Q: What surface of the target does the binder cover?

A: The target is a bacterial 4Fe-4S ferredoxin-type domain-containing protein. The binder, a nanobody, covers a short methionine-bearing helix, the loop after it and a neighbouring strand. Structures and outcomes here come from a predictive model, so real binding may differ.

Q: Here are the sequences, both numbered sequentially, without an antibody numbering scheme.

Target: MAKGRVTIDREQCKGCSNCISVCPTKILYLDKENMNSWGYYPAAITDMEKCIGCANCAMMCPDICITVERLDKEEGK

Starting binder: QVQLVESGGGLVQAGGSLRLSCAASGRTDYILSMGWFRQAPGKERDIVAAIFYIYGIIYYADSVKGRFTISRDNAKNTVYLQMNSLKPEDTAVYYCNALGIDDYHYYSYKSWGQGTQVTVSS

The predicted pose of the binder on its target:
């Protein structure tokens, strides 16, 4: 069960792979099959169900391409 | 919102040292990680070092490993970057950065400082 949801702005991503190096569940990769309109191979997610919601990937992104939503937060805490 | 205030930049000769500080204020209880990026003239902003609070993970870019040390004061929401053995290629504006998750929308957000200039002369 996923504890987070990762959204990647593929058109802003320049393929630096910083986010890949810090993902604890290793679900991020560079999409070598689908270039964005700027000529970069952007980051993508293979298995969102394994996301733990840590947001390490969002921290590492210099282009602010990554947003992480927490799915398991308790209300009012 | 989180406000970030950097200090400690300046001019130093190659081989010298500087210590950058970044103090966070505001809604600091939602911060999950803090770190430093840098941007040299004509280049893109790059990661230098980061501390990830939940797992205690520390990251360094390969170009600074062994020379730079990131640390934090757990009680003060302040991170430090100790920069030793500085080289002219370390010349850049250094930006403090914090990532948090907003309790009202449950989405990650990044906050940036205004930057502090580090200049390393040969």
């Amino acid at each position: 069960m996923a504890k987070g949801r990762v959204t990647i702005d593929r058109e802003q991503c320049k393929g630096c792979s910083n986010c890949i190096s810090v993902c604890p569940t290793k679900i991020l990769y560079l999409d070598k099959e689908n270039m964005n309109s700027w000529g970069y191979y952007p980051a993508a997610i293979t298995d969102m169900e394994k996301c733990i919601g840590c947001a390490n990937c969002a921290m590492m992104c210099p282009d602010i391409c990554i947003t992480v939503e927490r799915l398991d937060k308790e209300e009012g805490k | 919102q989180v406000q970030l205030v950097e200090s400690g930049g300046g001019l130093v000769q190659a081989g010298g040292s500087l210590r950058l500080s970044c103090a966070a204020s505001g809604r600091t209880d939602y911060i999950l990680s803090m770190g430093w990026f840098r941007q040299a003239p004509g280049k893109e902003r790059d990661i230098v070092a980061a501390i990830f609070y939940i797992y205690g993970i520390i990251y360094y870019a390969d170009s600074v490993k062994g020379r730079f040390t990131i640390s934090r004061d757990n009680a003060k929401n302040t991170v430090y970057l100790q920069m030793n053995s500085l080289k002219p290629e370390d010349t850049a504006v250094y930006y403090c950065n914090a990532l948090g998750i907003d309790d009202y929308h449950y989405y990650s957000y990044k906050s940036w400082g205004q930057g502090t200039q580090v200049t390393v002369s040969s």

The first round makes L32I+Y106F+Y107W in the binder. Is that a better binder?

A: Leu32 in CDR1 grazes target Cys54, Ala55 and Arg70. In CDR3, Tyr106 shares a backbone hydrogen bond with target Arg70 and touches Lys73, while Tyr107 rests on target Thr67 and Glu69. The variant is predicted to be poorer, so the start remains the current lead. The pose changes: Ile32 meets target Met59, and neither new aromatic keeps steady contact. Losing that hold on the strand probably hurts.

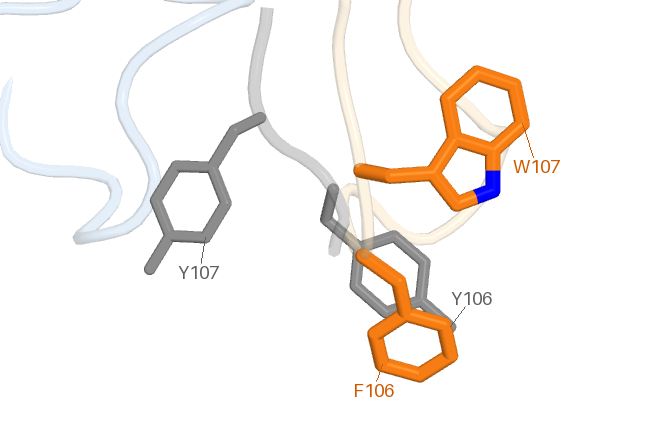
Y106F+Y107W, with the old binder laid onto the new pose, old side chains gray and new ones orange; target residues, blue in close-ups, are too distant to appear. Only one of the repeated predictions is pictured each time, with dashes for its possible hydrogen bonds; the text goes by what most predictions agree on, which may be fewer bonds.

Q: Does Y30S+I58T+K110H at least match the current lead?

A: Tyr30 and Ile58 have no steady partners. Lys110 in CDR3 touches target Met59 and hydrogen-bonds to the backbone of Ala58, Met59 and Cys61. The variant is predicted to surpass the lead and replaces it. His110 keeps the Ala58 bond and Met59 contact and adds target Ile64, while binder Arg45 gains a bond to the target's Pro62 backbone. Ser30 and Thr58 remain out of contact, so the histidine ring's fit is a plausible cause, though not isolated.

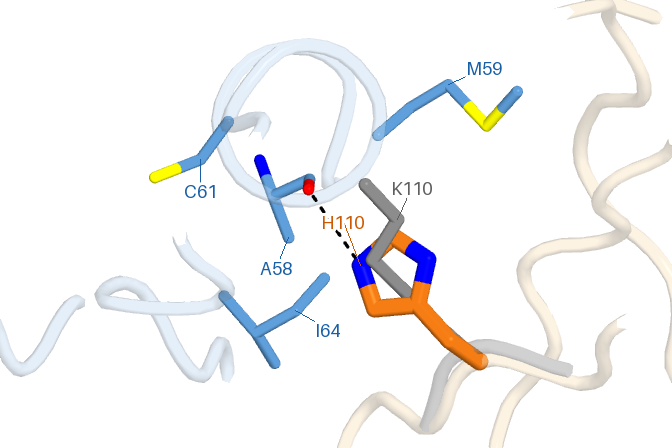
K110H beside target Ala58, Met59, Cys61 and Ile64.

Q: Does L32N+Y107R+H110R make the binder less sticky?

A: Leu32 and Tyr107 have their starting contacts, and His110 sits at the end of the target helix. Yes, predicted binding weakens. Yet Asn32 bonds to the target's Cys54 backbone, Arg107 forms a salt bridge with target Glu69, and Arg110 recovers lysine's backbone bonds. Binder Arg45 loses its bond, but the contacts don't clearly explain the decline.

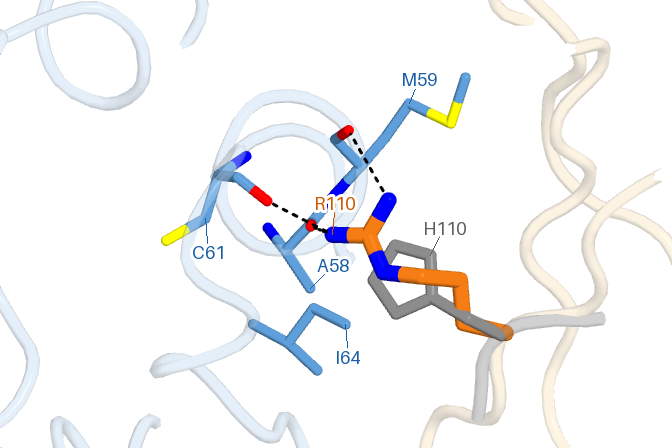
H110R beside target Ala58, Met59, Cys61 and Ile64.

Q: Is H110W alone an improvement?

A: His110 bonds to the target's Ala58 backbone and touches Met59 and Ile64. No, the model expects a poorer binder. Trp110 touches the same residues without the hydrogen bond, suggesting that the larger ring cannot position its donor in this spot.

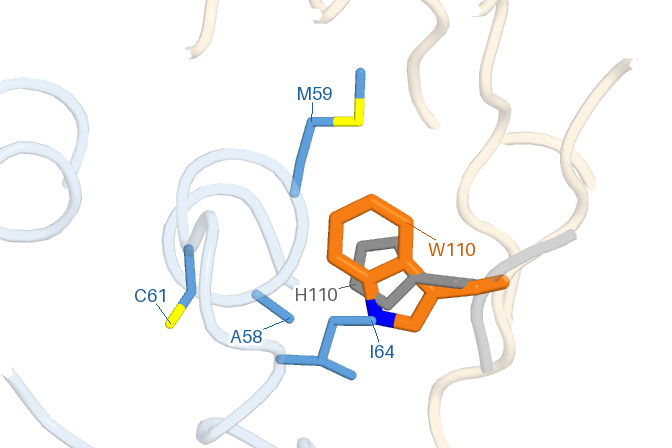
H110W beside target Ala58, Met59, Cys61 and Ile64.

Q: Does Y59R hold up against the current lead?

A: Binder Tyr59 in CDR2 lies against target Met60. Yes, it is predicted to do better and becomes the lead. Arg59 touches both Met60 and Val22 on the target, although binder Phe52 loses Val22 and binder Tyr55 loses target Ile52. Arginine's long, flexible stem may cover this hydrophobic patch while leaving its charge in water.

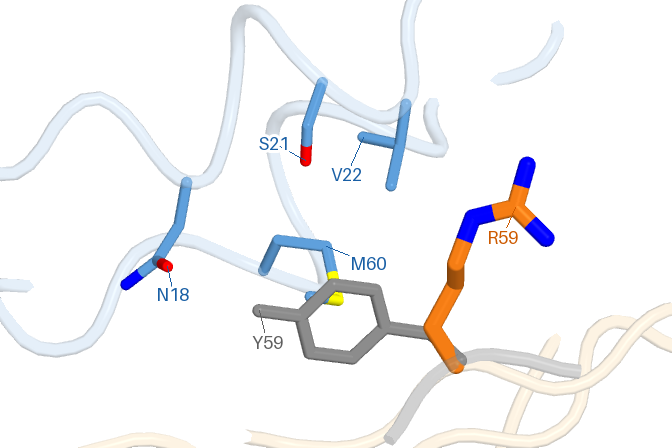
Y59R near target Asn18, Ser21, Val22 and Met60.

Q: Does I54A+I57M+Y107R loosen the binder's grip?

A: The CDR2 isoleucines have no steady contacts, and Tyr107 lies on target Thr67 and Glu69. No, the predicted grip tightens, and all three substitutions carry forward. Ala54 stays out of contact, Met57 brushes target Asn56, and Arg107 keeps tyrosine's partners. A positive charge near Glu69 may help, but no salt bridge appears, and the credit cannot be divided.

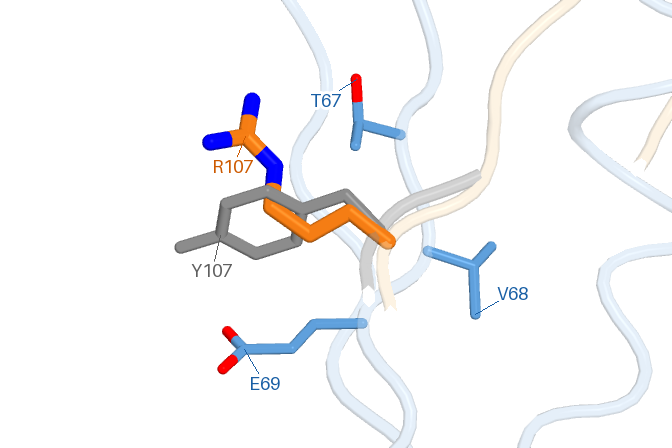
Y107R beside target Thr67, Val68 and Glu69.

Q: Is L32N+G56D+I101F a better binder?

A: Leu32 skims target Cys54, Ala55 and Arg70, Gly56 has no steady partner, and Ile101 in CDR3 touches target Arg70. The prediction puts them on par, so the lead stays. Asn32 bonds to target Arg70 and the Cys54 backbone, and Phe101 spreads across target Ala55, Val68 and Arg70. Asp56 finds no partner, and binder Arg107 loses target Glu69. Gains and costs may cancel.

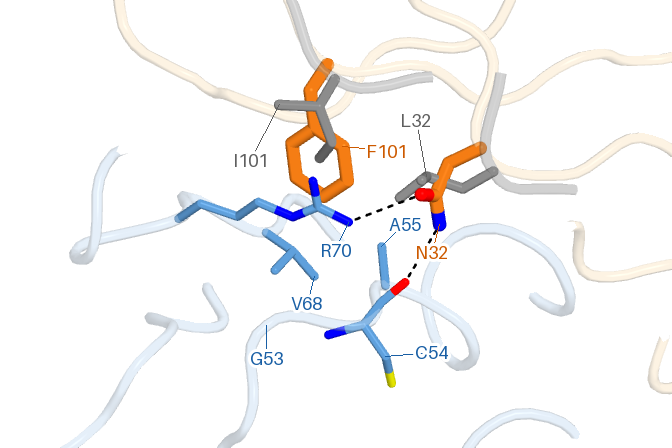
I101F+L32N near target Gly53, Cys54, Ala55, Val68 and Arg70.

Q: Is R107V at least as good as the current lead?

A: Arg107 rests on target Thr67 and Glu69. Yes, it is predicted to match the lead, which is retained. Val107 keeps only Glu69, and elsewhere binder Asp29 gains a salt bridge with target Lys77. A positive charge at 107 therefore seems dispensable.

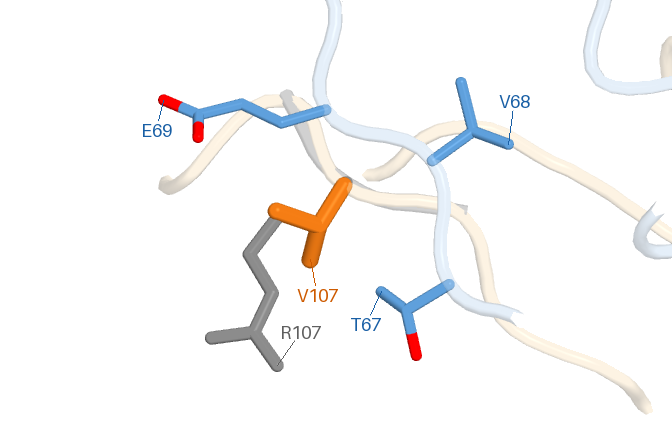
R107V beside target Thr67, Val68 and Glu69.

Q: Does L32N by itself reduce stickiness?

A: Leu32 only grazes target Cys54, Ala55 and Arg70. No, predicted stickiness is about equal, and the lead is unchanged. Asn32 just brushes Cys54, without hydrogen bonds, so its earlier bonds probably depend on accompanying substitutions.

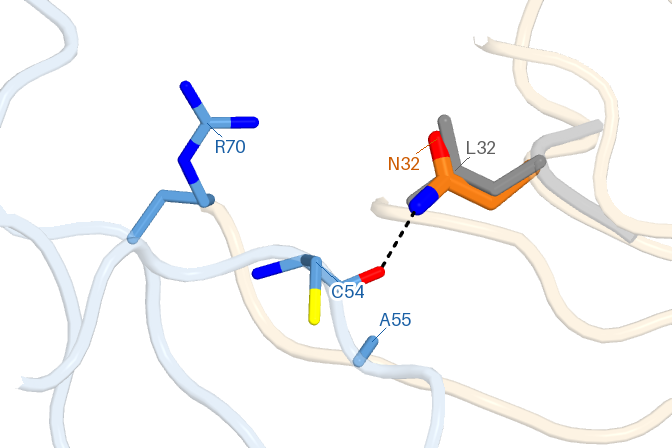
L32N near target Cys54, Ala55 and Arg70.

Q: Does R59F+L99I+Y106H improve on the current lead?

A: Arg59 covers target Val22 and Met60, Leu99 in CDR3 sits against target Ala58 and Met59, and Tyr106 holds target Arg70 and Lys73. No, it is predicted to be far poorer. The new residues keep those partners, and Phe59 adds target Asn18. However, binder Ser33, Phe37 and Arg45 lose their respective contacts with target Met59, Cys61 and Pro62. Isoleucine's branch near the backbone may disturb the seating, though any of the substitutions could be responsible.

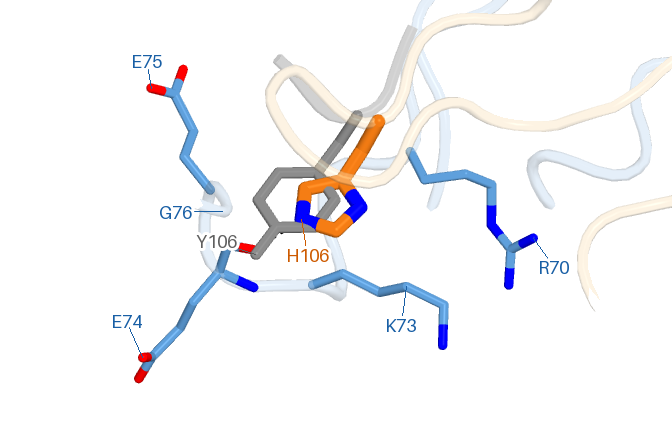
Y106H near target Arg70, Lys73, Glu74, Glu75 and Gly76.

Q: Does S33G+G35I+L99I reach the current lead's level?

A: Ser33 and Leu99 touch target Met59, Leu99 also meets Ala58, and Gly35 lies at the edge of contact with Met59. No, it falls far short in the prediction. Ile35 now presses on that methionine and Ile99 keeps leucine's partners, but Gly33 hardly reaches it, and binder Ala50 and Asn97 lose it. The pocket around Met59 seems sensitive to shape.

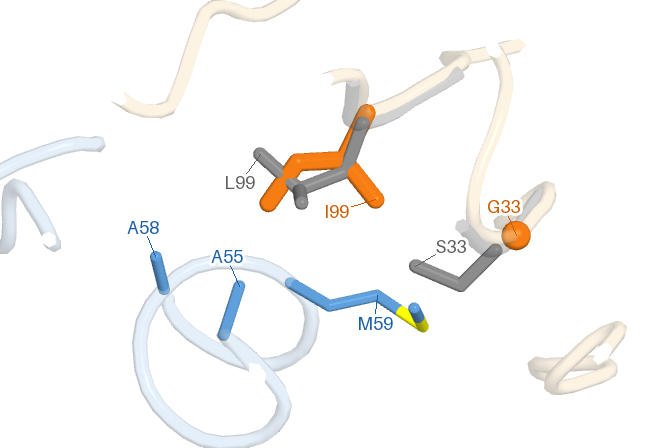
L99I+S33G beside target Ala55, Ala58 and Met59.

Q: Is the binder less sticky with L99W?

A: Leu99 nestles against target Ala58 and Met59. Yes, it is predicted to be much less sticky. The model cannot place the binder reliably, so new contacts are unknown. Tryptophan is probably too bulky for the space against the helix.

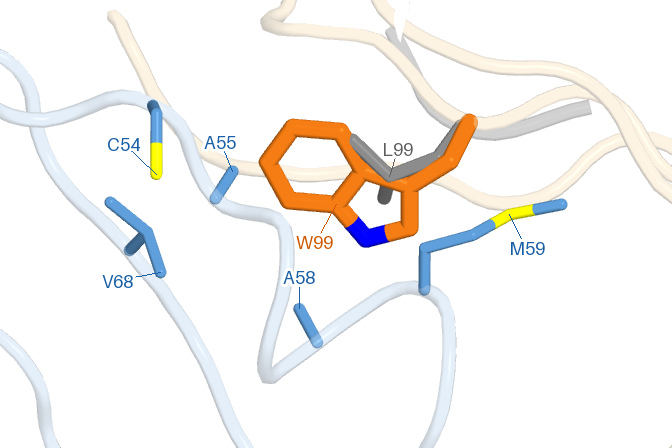
L99W near target Cys54, Ala55, Ala58, Met59 and Val68.

Q: Does S33D+G35I+L99S give a better binder?

A: All three original residues border target Met59, Gly35 only faintly. No, the model expects a far poorer one and settles on no dependable pose. Adding charge and bulk beside the methionine while removing leucine's hydrophobic surface could spoil the pocket in several ways.

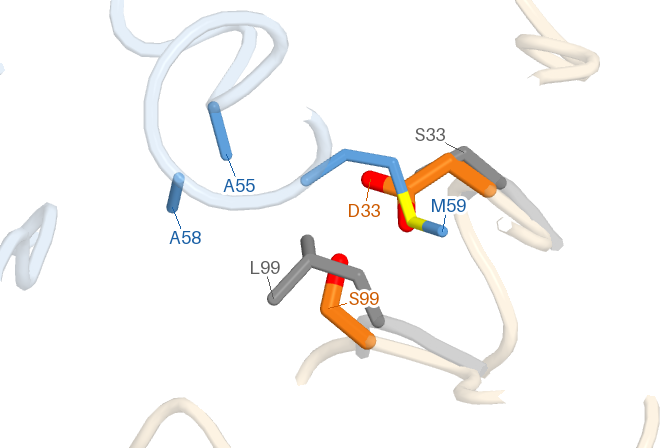
L99S+S33D laid onto the earlier design's pose, near target Ala55, Ala58 and Met59.

Q: Can S33W+N97Y+S108R equal the current lead?

A: Ser33 and Asn97 flank target Met59, while Ser108 in CDR3 bonds to the target's Val68 backbone through both its backbone and its hydroxyl. No, predicted binding is far weaker, and the pose is uncertain. Each replacement is much larger, so crowding is a likely cause.

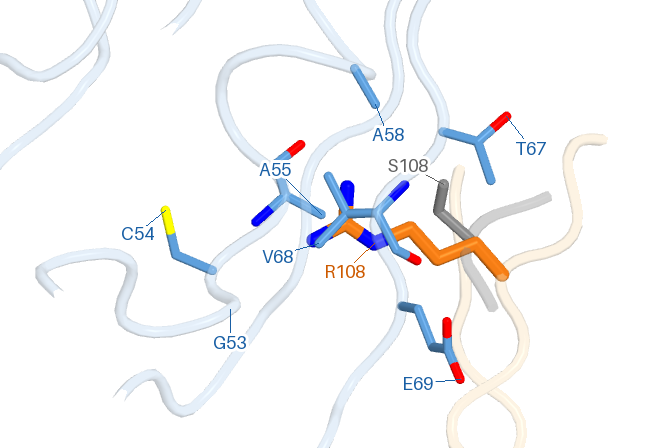
S108R laid onto the earlier design's pose, near target Ala55, Ala58, Thr67, Val68 and Glu69.

Q: Does L32W+N97F+S108G cost any stickiness?

A: Leu32 lies at the interface's rim, Asn97 touches target Met59, and Ser108 bonds to target Val68. Yes, the predicted loss is large, with no trustworthy pose. The rings may crowd the helix, and glycine removes the bonding hydroxyl, but these effects cannot be separated.

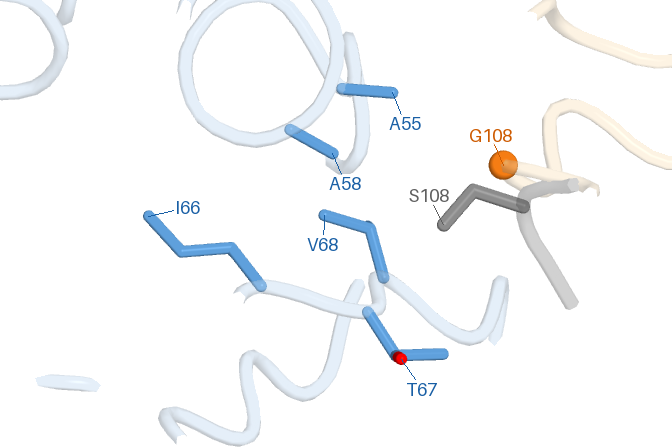
S108G near target Ala55, Ala58, Ile66, Thr67 and Val68.

Q: Is L99D better than the current lead?

A: Leu99 covers target Ala58 and Met59. No, it is predicted to be far poorer, and the model finds no convincing arrangement. Aspartate would likely bury an unpaired charge against nonpolar side chains. Together with the tryptophan result, this suggests that both size and hydrophobicity matter here.

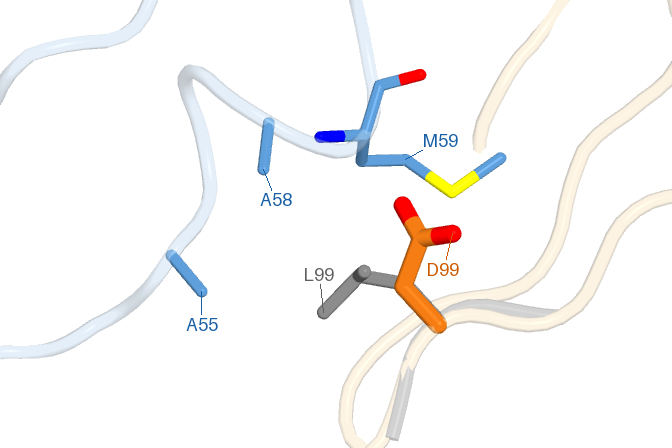
L99D laid onto the earlier design's pose, near target Ala55, Ala58 and Met59.

Q: Does L32N+G100A+I101F at least match the current lead?

A: Leu32 skims target Cys54, Ala55 and Arg70, Gly100 has no steady partner, and Ile101 touches target Arg70. Yes, it is predicted to surpass the lead and takes over. Asn32 and Phe101 make the same contacts as in the round with G56D, and binder Ala50 loses target Met59. Ala100 has no steady contact but may stiffen CDR3; alternatively, Asp56 may have masked a benefit earlier.

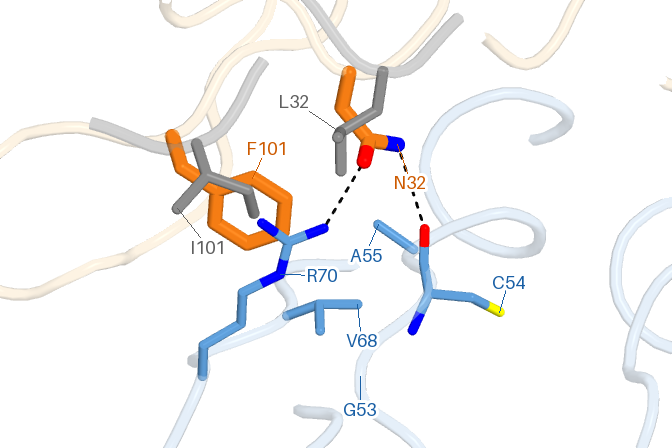
I101F+L32N near target Gly53, Cys54, Ala55, Val68 and Arg70.

Q: Which design is best overall?

A: That one, carrying Y30S+L32N+I54A+I57M+I58T+Y59R+G100A+I101F+Y107R+K110H. It is predicted to bind far better than the start, with a confidently modelled interface.

Final binder: QVQLVESGGGLVQAGGSLRLSCAASGRTDSINSMGWFRQAPGKERDIVAAIFYAYGMTRYADSVKGRFTISRDNAKNTVYLQMNSLKPEDTAVYYCNALAFDDYHYRSYHSWGQGTQVTVSS

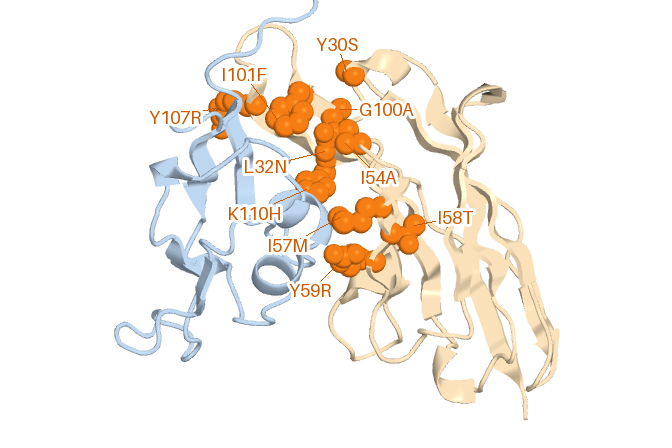
The final complex, with the target pale blue, the binder pale orange and side chains that differ from the start as orange spheres.

Q: What does this target want from a binder?

A: The predictions favor a snug pocket around target Met59, with leucine at binder position 99 and compact residues at 33, 35 and 97. Framework Phe37, Ile47 and Trp112, with Phe52 in CDR2, supply hydrophobic cover from target Met59 to Ile64. Arginine is favored over tyrosine at 59, beside target Val22 and Met60, and histidine suits 110, where it bonds to the target's Ala58 backbone.

Along the target strand, the favored designs keep the backbone bonds from Tyr106 to target Arg70 and from Ser108 to target Val68, while 107 accepts arginine or valine. Asn32 and Phe101 engage target Arg70, but show a predicted gain only in the design with Ala100.

The predictions argue against tryptophan or aspartate at 99, tryptophan at 110, and combinations that crowd the Met59 pocket or replace Ser108. Extra hydrogen bonds or salt bridges do not by themselves ensure stronger predicted binding.